Changing an antibody against an FeS cluster biogenesis domain-containing protein

The target, from Eubacteriales: MINVELTDDAREHIIENGAAVTIDMMELGGCGGNHREPALWTEKPSSPENYDLIDADGIQVYLFKDANVKPEGIKISLEIQRKSYKKLLVEGIVYHIPGL

The starting antibody Fv, numbered sequentially along each chain: VH: QVQLVESGGGLVQPGGSLRLSCAASGLTLSRYNMNWVRQAPGKGLEWVSVIKVLGNTYYADSVKGRFTISRHNSKNTLYLEMNSLRPEDTAVYYCARDLSPLNYIMAVWGQGTTVTVSS VL: DIQLTQSPSSLSASVGDRVTITCQASQDIDDLLNWYQQKPGKAPKLLIYDADTLQTGVPSRFSASGSGTDFTFTISSLQPEDIATYYCQHDYVGQPLWYTFGGGTKVEIK

Folding the sequences together gives this model.
């Protein structure tokens, strides 16, 4: 059983946006770059059968299949950037960064 | 080089149907939010539709129920199926790729394809 | 829907002039506003995103600022190649709020 923890401000933000999040790998970099890291979208996926659904106390968390989750589970938090710009962060998923 | 090339425009009668294509090269279009934006002659830009990375689709109210956005991943091609066409759908149609999978900033544009709806 | 009102709808200025265009949103959109240039007969081109960030390769005479509802786009020294229509566009997503463009500002050389 995968444990998912949300900070209070992340929970409030997600509830305001439909009470669902999807965790999947995002490809970063330009052409030819294959850096991948976990990212969050505040929406359900169109093909939910490709995800494992976790109920985090009323929030639907869609996790991509075969995610390598650390023993302590997943933590979702909210980072305030410049000008109150909000970004959801996910921790607890092991992934490869090219070049160590 | 990243490139988007639209095709499939033409002259069609009101009530007719047309399917637009947008072929992508230098990028994998399923990893980005992909948009259709149109511009009627002498008018401004009007957003039409998006297909998001997670596959969810959204439409401007003016085209809901008549237009369908889709993509074919192995062909690396975006589509806009247009049904029940009206004279006010006459426009140049652009496809546009967002800057990243997490935003809706239209960074890459095709040159457009022209749709004319008239009797 | 969030509406964007651009001002002015058109302007004419001399080479070297400072040009200012405004965009007003009908509600607070944080800094989620982008600026595009469309030269006659061409596709739009992204110039500025997230209110004030220049896209790679865009000349430094272009700048923008703002947050909330009031946004400003500036050409510090107008050049002949800047003849175009300029559009603001928001990408404020959340709730059923969709992208929309401002009405455009046509910039001509006097």
């Amino acid at each position: 059983m995968i444990n998912v923890e949300l900070t209070d401000d992340a929970r409030e933000h997600i509830i305001e946006n439909g009470a669902a999040v999807t965790i999947d790998m995002m490809e970063l970099g330009g052409c030819g770059g294959n850096h991948r890291e976990p990212a969050l979208w505040t929406e359900k996926p169109s093909s939910p059968e490709n995800y494992d659904l976790i109920d985090a106390d009323g929030i639907q968390v869609y996790l991509f299949k075969d995610a390598n989750v650390k023993p302590e589970g997943i933590k979702i938090s909210l980072e305030i950037q410049r000008k109150s710009y909000k970004k959801l962060l996910v921790e607890g998923i092991v992934y490869h960064i090219p070049g160590l | 080089q990243v490139q988007l090339v639209e095709s499939g425009g033409g002259l069609v009668q009101p009530g007719g149907s047309l399917r637009l294509s947008c072929a992508a090269s230098g990028l994998t279009l399923s990893r980005y939010n992909m948009n259709w934006v149109r511009q009627a002659p002498g008018k401004g830009l009007e957003w039409v539709s998006v297909i998001k990375v997670l596959g969810n689709t959204y439409y401007a109210d003016s085209v809901k129920g008549r237009f369908t956005i889709s993509r074919h991943n192995s062909k690396n091609t975006l589509y806009l199926e247009m049904n029940s066409l009206r004279p006010e759908d006459t426009a140049v149609y652009y496809c546009a790729r967002d800057l990243s999978p997490l935003n809706y900033i239209m960074a890459v544009w095709g040159q457009g394809t022209t749709v004319t709806v008239s009797s | 829907d969030i509406q964007l009102t651009q001002s002015p709808s058109s302007l004419s200025a001399s080479v070297g002039d400072r040009v200012t265009i405004t965009c007003q949103a009908s509600q607070d959109i944080d800094d989620l506003l982008n600026w595009y240039q469309q030269k006659p007969g061409k596709a739009p081109k992204l110039l500025i995103y997230d209110a004030d960030t220049l896209q790679t390769g865009v000349p430094s005479r272009f700048s923008a600022s703002g947050s909330g509802t009031d946004f400003t786009f500036t050409i510090s020294s107008l050049q002949p190649e800047d003849i175009a229509t300029y559009y603001c566009q928001h990408d404020y997503v959340g709730q059923p709020l969709w992208y929309t463009f401002g009405g455009g500002t046509k910039v001509e050389i006097k």

The site spans target strand residues T22, M26, E27, W41 and Y85, the E43–S46 loop, and loop residue K83. All structures and outcomes here are computed, not measured in a laboratory. Each variant is built on the incumbent, the best design so far, and compared with it.

1. Heavy-chain L54 (CDR-H2) nestles against target T22, W41, E43 and P45, G55 skims S46, and L102 (CDR-H3) meets M26 and W41. Light-chain L32 rests on target Y85. What follows from heavy-chain L54->R/G55->I/L102->V with light-chain L32->V? The variant is a far poorer predicted binder and cannot be placed reliably. Charge at leucine's partly nonpolar site may be costly, but no change is isolated.

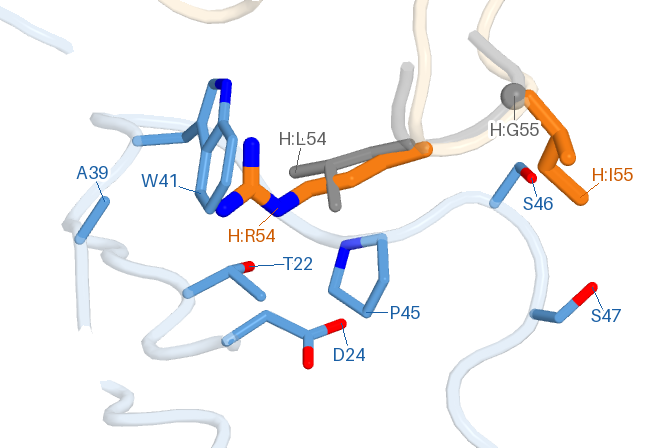
Heavy-chain L54->R/G55->I overlaid on the earlier pose near target T22, W41 and P45, with old side chains gray, new ones orange and target residues blue. Each close-up shows one of several predicted models, with close polar atoms joined by dashes; only those that persist from model to model count as bonds in the text.

2. Heavy-chain N56 (CDR-H2) hydrogen-bonds to target E43 and the K44 backbone, and lies against S46. How does N56->I fare? It is predicted to be very harmful, leaving the binding position uncertain. Isoleucine's side chain cannot hydrogen-bond, which probably matters beside this polar loop.

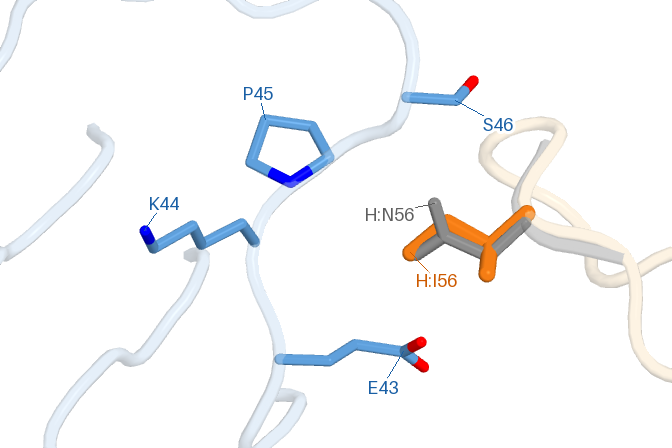
Heavy-chain N56->I overlaid on the earlier pose beside target E43–S46.

3. What about heavy-chain N56->G, which removes the side chain facing that target loop? This is a much poorer predicted binder, with no dependable pose. Glycine adds no bulk, so the missing amide seems a likelier cause than crowding.

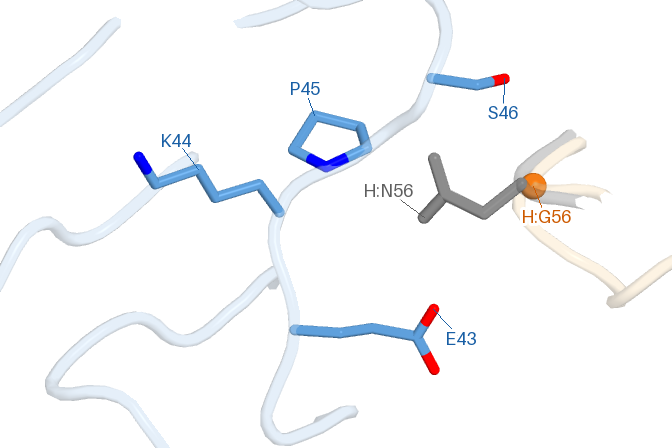
Heavy-chain N56->G beside target E43–S46.

4. Heavy-chain L54 and N56 both hold the target's E43–S46 loop, while N33 has no lasting contact. Light-chain Q95 grazes target N17. What does heavy-chain N33->S/L54->P/N56->S with light-chain Q95->G do? The set is predicted to be very harmful, and no clear pose emerges. Proline lacks a backbone NH and could disturb L54's backbone bonding to target S46, though losing N56 might suffice.

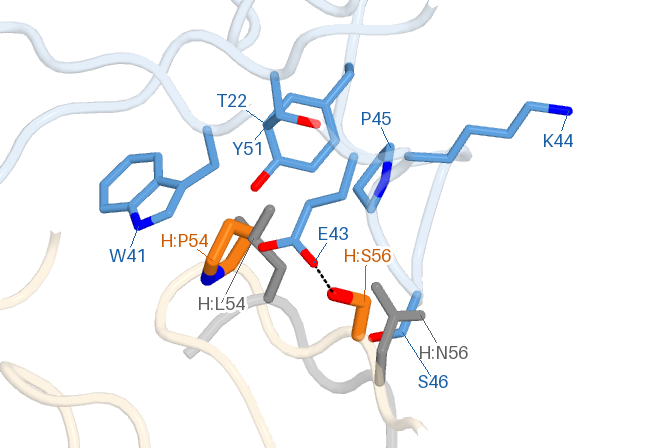
Heavy-chain L54->P/N56->S near target W41 and E43–S46.

5. Heavy-chain P101 touches target M26 and bonds through its backbone to W41, L102 contacts both, G26 brushes C31, and N56 holds the loop. How does heavy-chain G26->S/N56->K/P101->Y/L102->Y compare? It is a far poorer predicted binder with an unresolved interface. Replacing N56 could explain that, so the tyrosines cannot be judged individually.

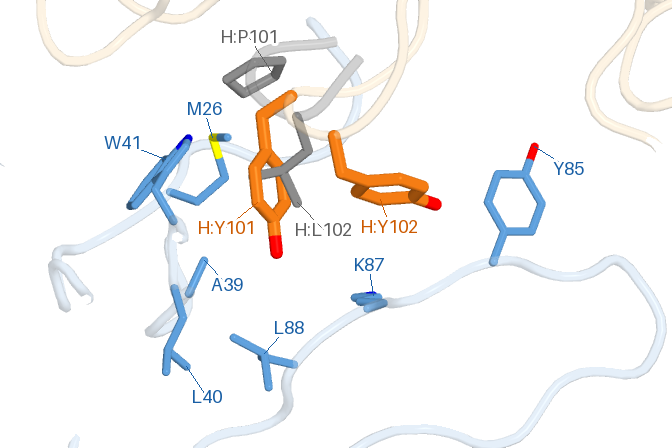
Heavy-chain P101->Y/L102->Y near target M26, W41 and Y85.

6. Heavy-chain K52 and G55 lightly touch target E43 and S46 respectively, and L102 covers M26 and W41. Light-chain D52 forms a salt bridge with target K83. What comes of heavy-chain K52->S/G55->N/L102->S with light-chain D52->P? The combination is predicted to be severely harmful, with no trustworthy placement. Giving up both a nonpolar side chain and a charge pair may contribute.

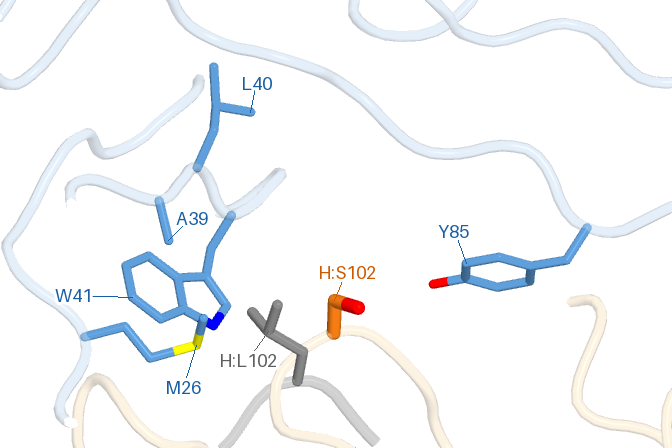
Heavy-chain L102->S near target M26 and W41.

7. Heavy-chain V53 skims target W41 and Y58 skims E43, while N56 bonds to the loop and P101 meets M26 and W41. Where does heavy-chain V53->M/N56->Y/Y58->R/P101->L lead? It gives a much poorer predicted binder whose position is unclear. The loss of N56 is again a plausible cause.

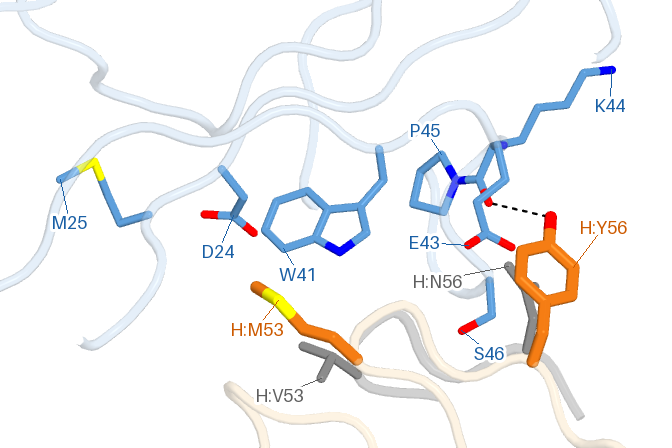
Heavy-chain V53->M/N56->Y near target W41 and E43–S46.

8. Heavy-chain Y104 (CDR-H3) only grazes target E43. What is the effect of Y104->N? It is predicted to be harmless but no improvement, so the incumbent stays. N104 makes no steady contact, and heavy-chain Y58 gains a hydrogen bond to E43. The ring at 104 apparently contributes little.

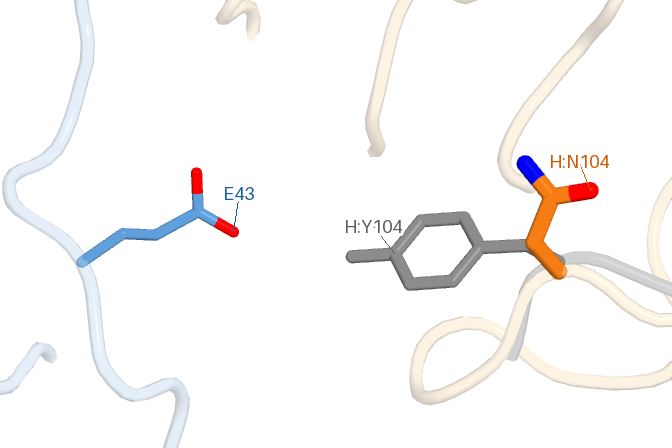
Heavy-chain Y104->N with target E43.

9. Light-chain D31 (CDR-L1) brushes target K83 and Y85. How does D31->E fare? Predicted binding is about level, and the change is not kept. E31 skims target S84, and light-chain L32 leaves Y85, while heavy-chain K52 and V53 settle against target E43 and W41. These shifts may offset one another.

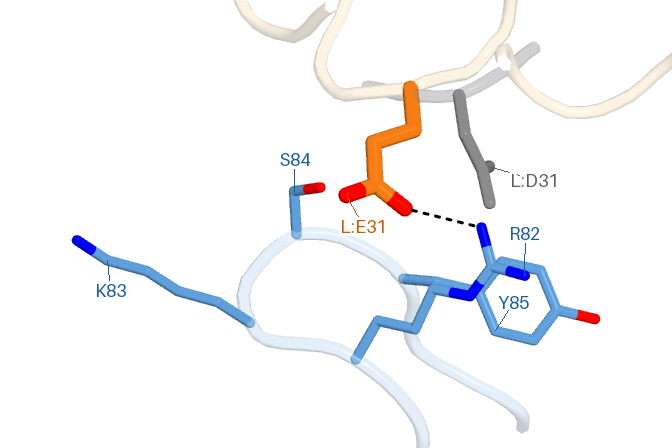
Light-chain D31->E beside target K83, S84 and Y85.

10. Heavy-chain N56 bonds to target E43 and K44 through its amide. What happens with N56->Q, the same group on a longer arm? The variant is a far poorer predicted binder and finds no reliable pose. The amide's exact reach seems to matter as well as its chemistry.

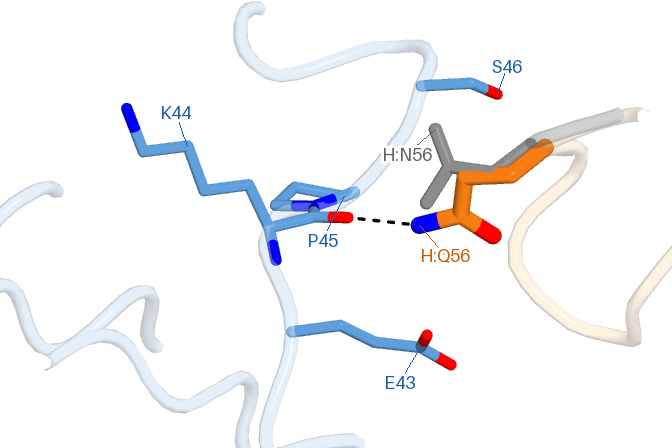
Heavy-chain N56->Q beside target E43–S46.

11. Heavy-chain L54 sits among target T22, W41, E43 and P45, P101 meets M26 and W41, Y104 grazes E43, and N33 has no steady partner. What does heavy-chain N33->Y/L54->T/P101->S/Y104->G bring? It is predicted to be very harmful, and the pose is uncertain. Smaller, polar residues at 54 and 101 may cover the W41 surface poorly, but neither is tested alone.

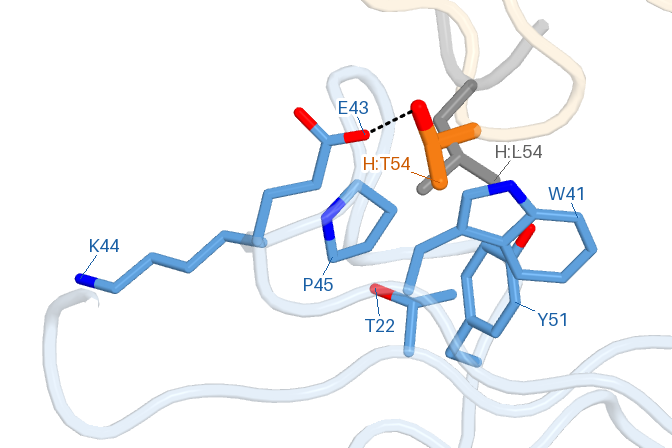
Heavy-chain L54->T near target T22, W41 and P45.

12. Heavy-chain P101 lies against target M26, with a backbone hydrogen bond to W41. How does P101->Y do by itself? This is a better predicted binder and becomes the incumbent. Y101 gives up that bond but presses against M26, A39 and W41, where a broad ring probably covers more nonpolar surface. Heavy-chain V53 now contacts W41, and L102 leaves M26 and W41 to touch and backbone-bond to target Y85, which light-chain L32 releases. Variant 5 contained this same change, showing how accompanying changes can mask a gain.

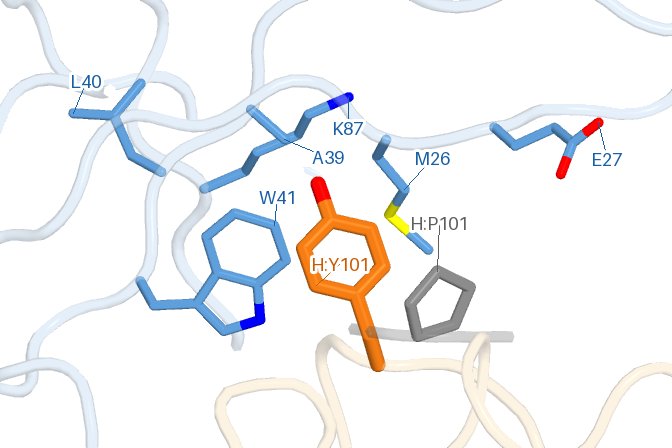
Heavy-chain P101->Y near target M26, A39 and W41.

13. Heavy-chain L54 and Y101 both contact target W41 and its surroundings, L99 brushes R82, and L102 now meets Y85 and K87. What results from heavy-chain L54->G/L99->F/Y101->N/L102->T? It is a far poorer predicted binder, without a credible pose. Stripping both large side chains from around W41 is a likely reason.

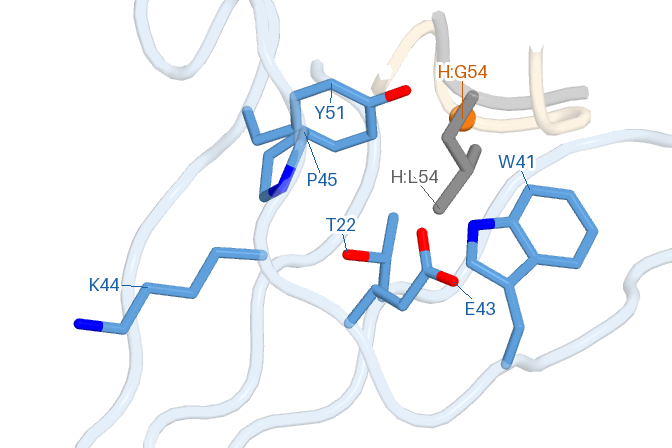
Heavy-chain L54->G near target T22, W41 and P45.

14. Light-chain D91 (CDR-L3) has no lasting target contact. What does D91->N do? It is predicted to be harmless, with no gain, and the incumbent stands. N91 also lacks a target partner, so the charge here probably matters little.

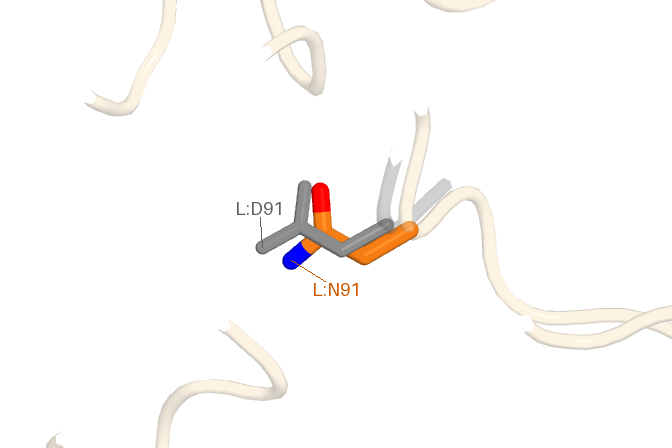
Light-chain D91->N, with no target residue close enough to draw.

15. Light-chain D31 now touches target K83 and hydrogen-bonds to S84, while I29, Q55 and Y99 make no steady contact. How does light-chain I29->V/D31->F/Q55->E/Y99->R compare? The set is predicted to be helpful, and all its changes enter the incumbent. F31 lies against K83 and Y85, and light-chain D50 now touches and hydrogen-bonds to Y85. Heavy-chain L102 leaves Y85, and light-chain D30 leaves S84. A phenyl ring plausibly suits lysine's hydrocarbon stem and tyrosine's ring, but although F31 alone among the new residues contacts the target steadily, the credit belongs to the set.

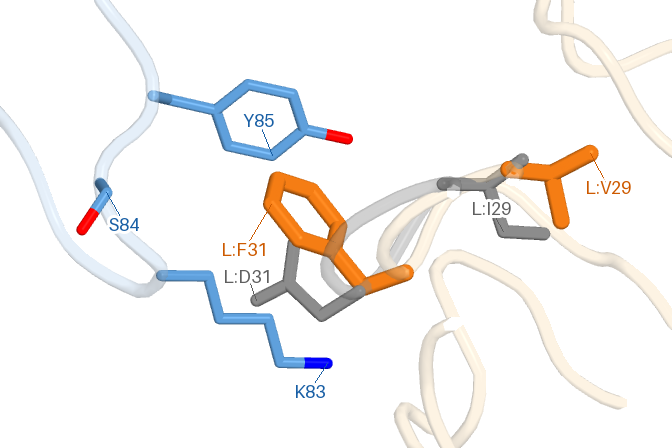
Light-chain I29->V/D31->F near target K83, S84 and Y85.

16. Heavy-chain N56 still bonds to target E43 and K44 and touches S46. What about the small, polar substitution N56->T? It is predicted to be very harmful. T56 keeps the bond to the K44 backbone but loses E43 and S46. Together with isoleucine, glycine and glutamine, this suggests that the loop needs asparagine's particular length and bonding groups.

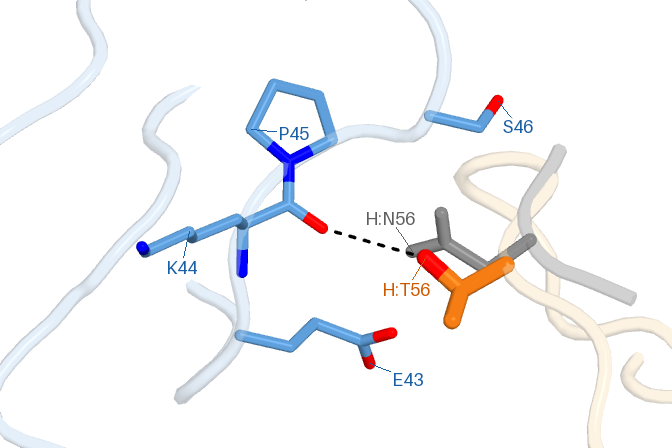
Heavy-chain N56->T beside target E43–S46.

The best design is variant 15, carrying heavy-chain P101->Y and light-chain I29->V/D31->F/Q55->E/Y99->R. It is a far better predicted binder than the start, with a moderately confident modelled interface.

Its sequence: VH: QVQLVESGGGLVQPGGSLRLSCAASGLTLSRYNMNWVRQAPGKGLEWVSVIKVLGNTYYADSVKGRFTISRHNSKNTLYLEMNSLRPEDTAVYYCARDLSYLNYIMAVWGQGTTVTVSS VL: DIQLTQSPSSLSASVGDRVTITCQASQDVDFLLNWYQQKPGKAPKLLIYDADTLETGVPSRFSASGSGTDFTFTISSLQPEDIATYYCQHDYVGQPLWRTFGGGTKVEIK

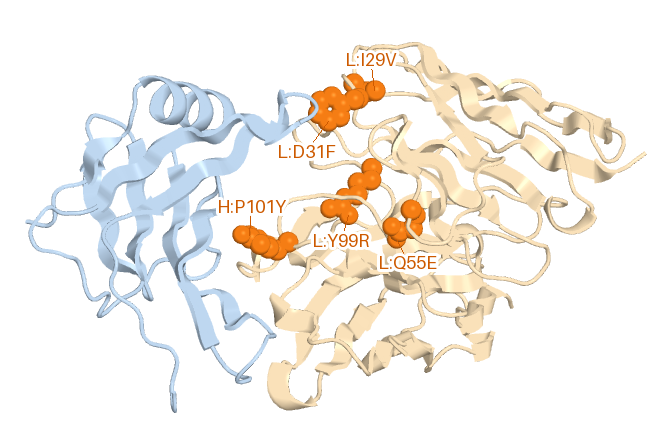
The final complex, with the target pale blue, the binder pale orange and side chains that differ from the start as orange spheres.

Against this target, the predictions favor asparagine at heavy-chain 56, bonding to E43 and the K44 backbone, and an aromatic ring at heavy-chain 101 over M26, A39 and W41. They also favor keeping heavy-chain L54 against T22, W41 and P45, with its backbone bonded to S46, although it is only ever replaced alongside other changes. Heavy-chain V53 adds nonpolar contact with W41, K52 pairs with E43, and R31 meets E27 and L28.

At target K83 and Y85, the favored design combines nonpolar light-chain F31 and L32 with polar partners: D50 bonds to both target residues, T53 bonds to K83, and D52 pairs with its charge. Heavy-chain 104 and light-chain 91 each tolerate asparagine without predicted benefit. Avoid replacing heavy-chain N56, even conservatively, and be wary of changing several contact residues at once, especially around target W41.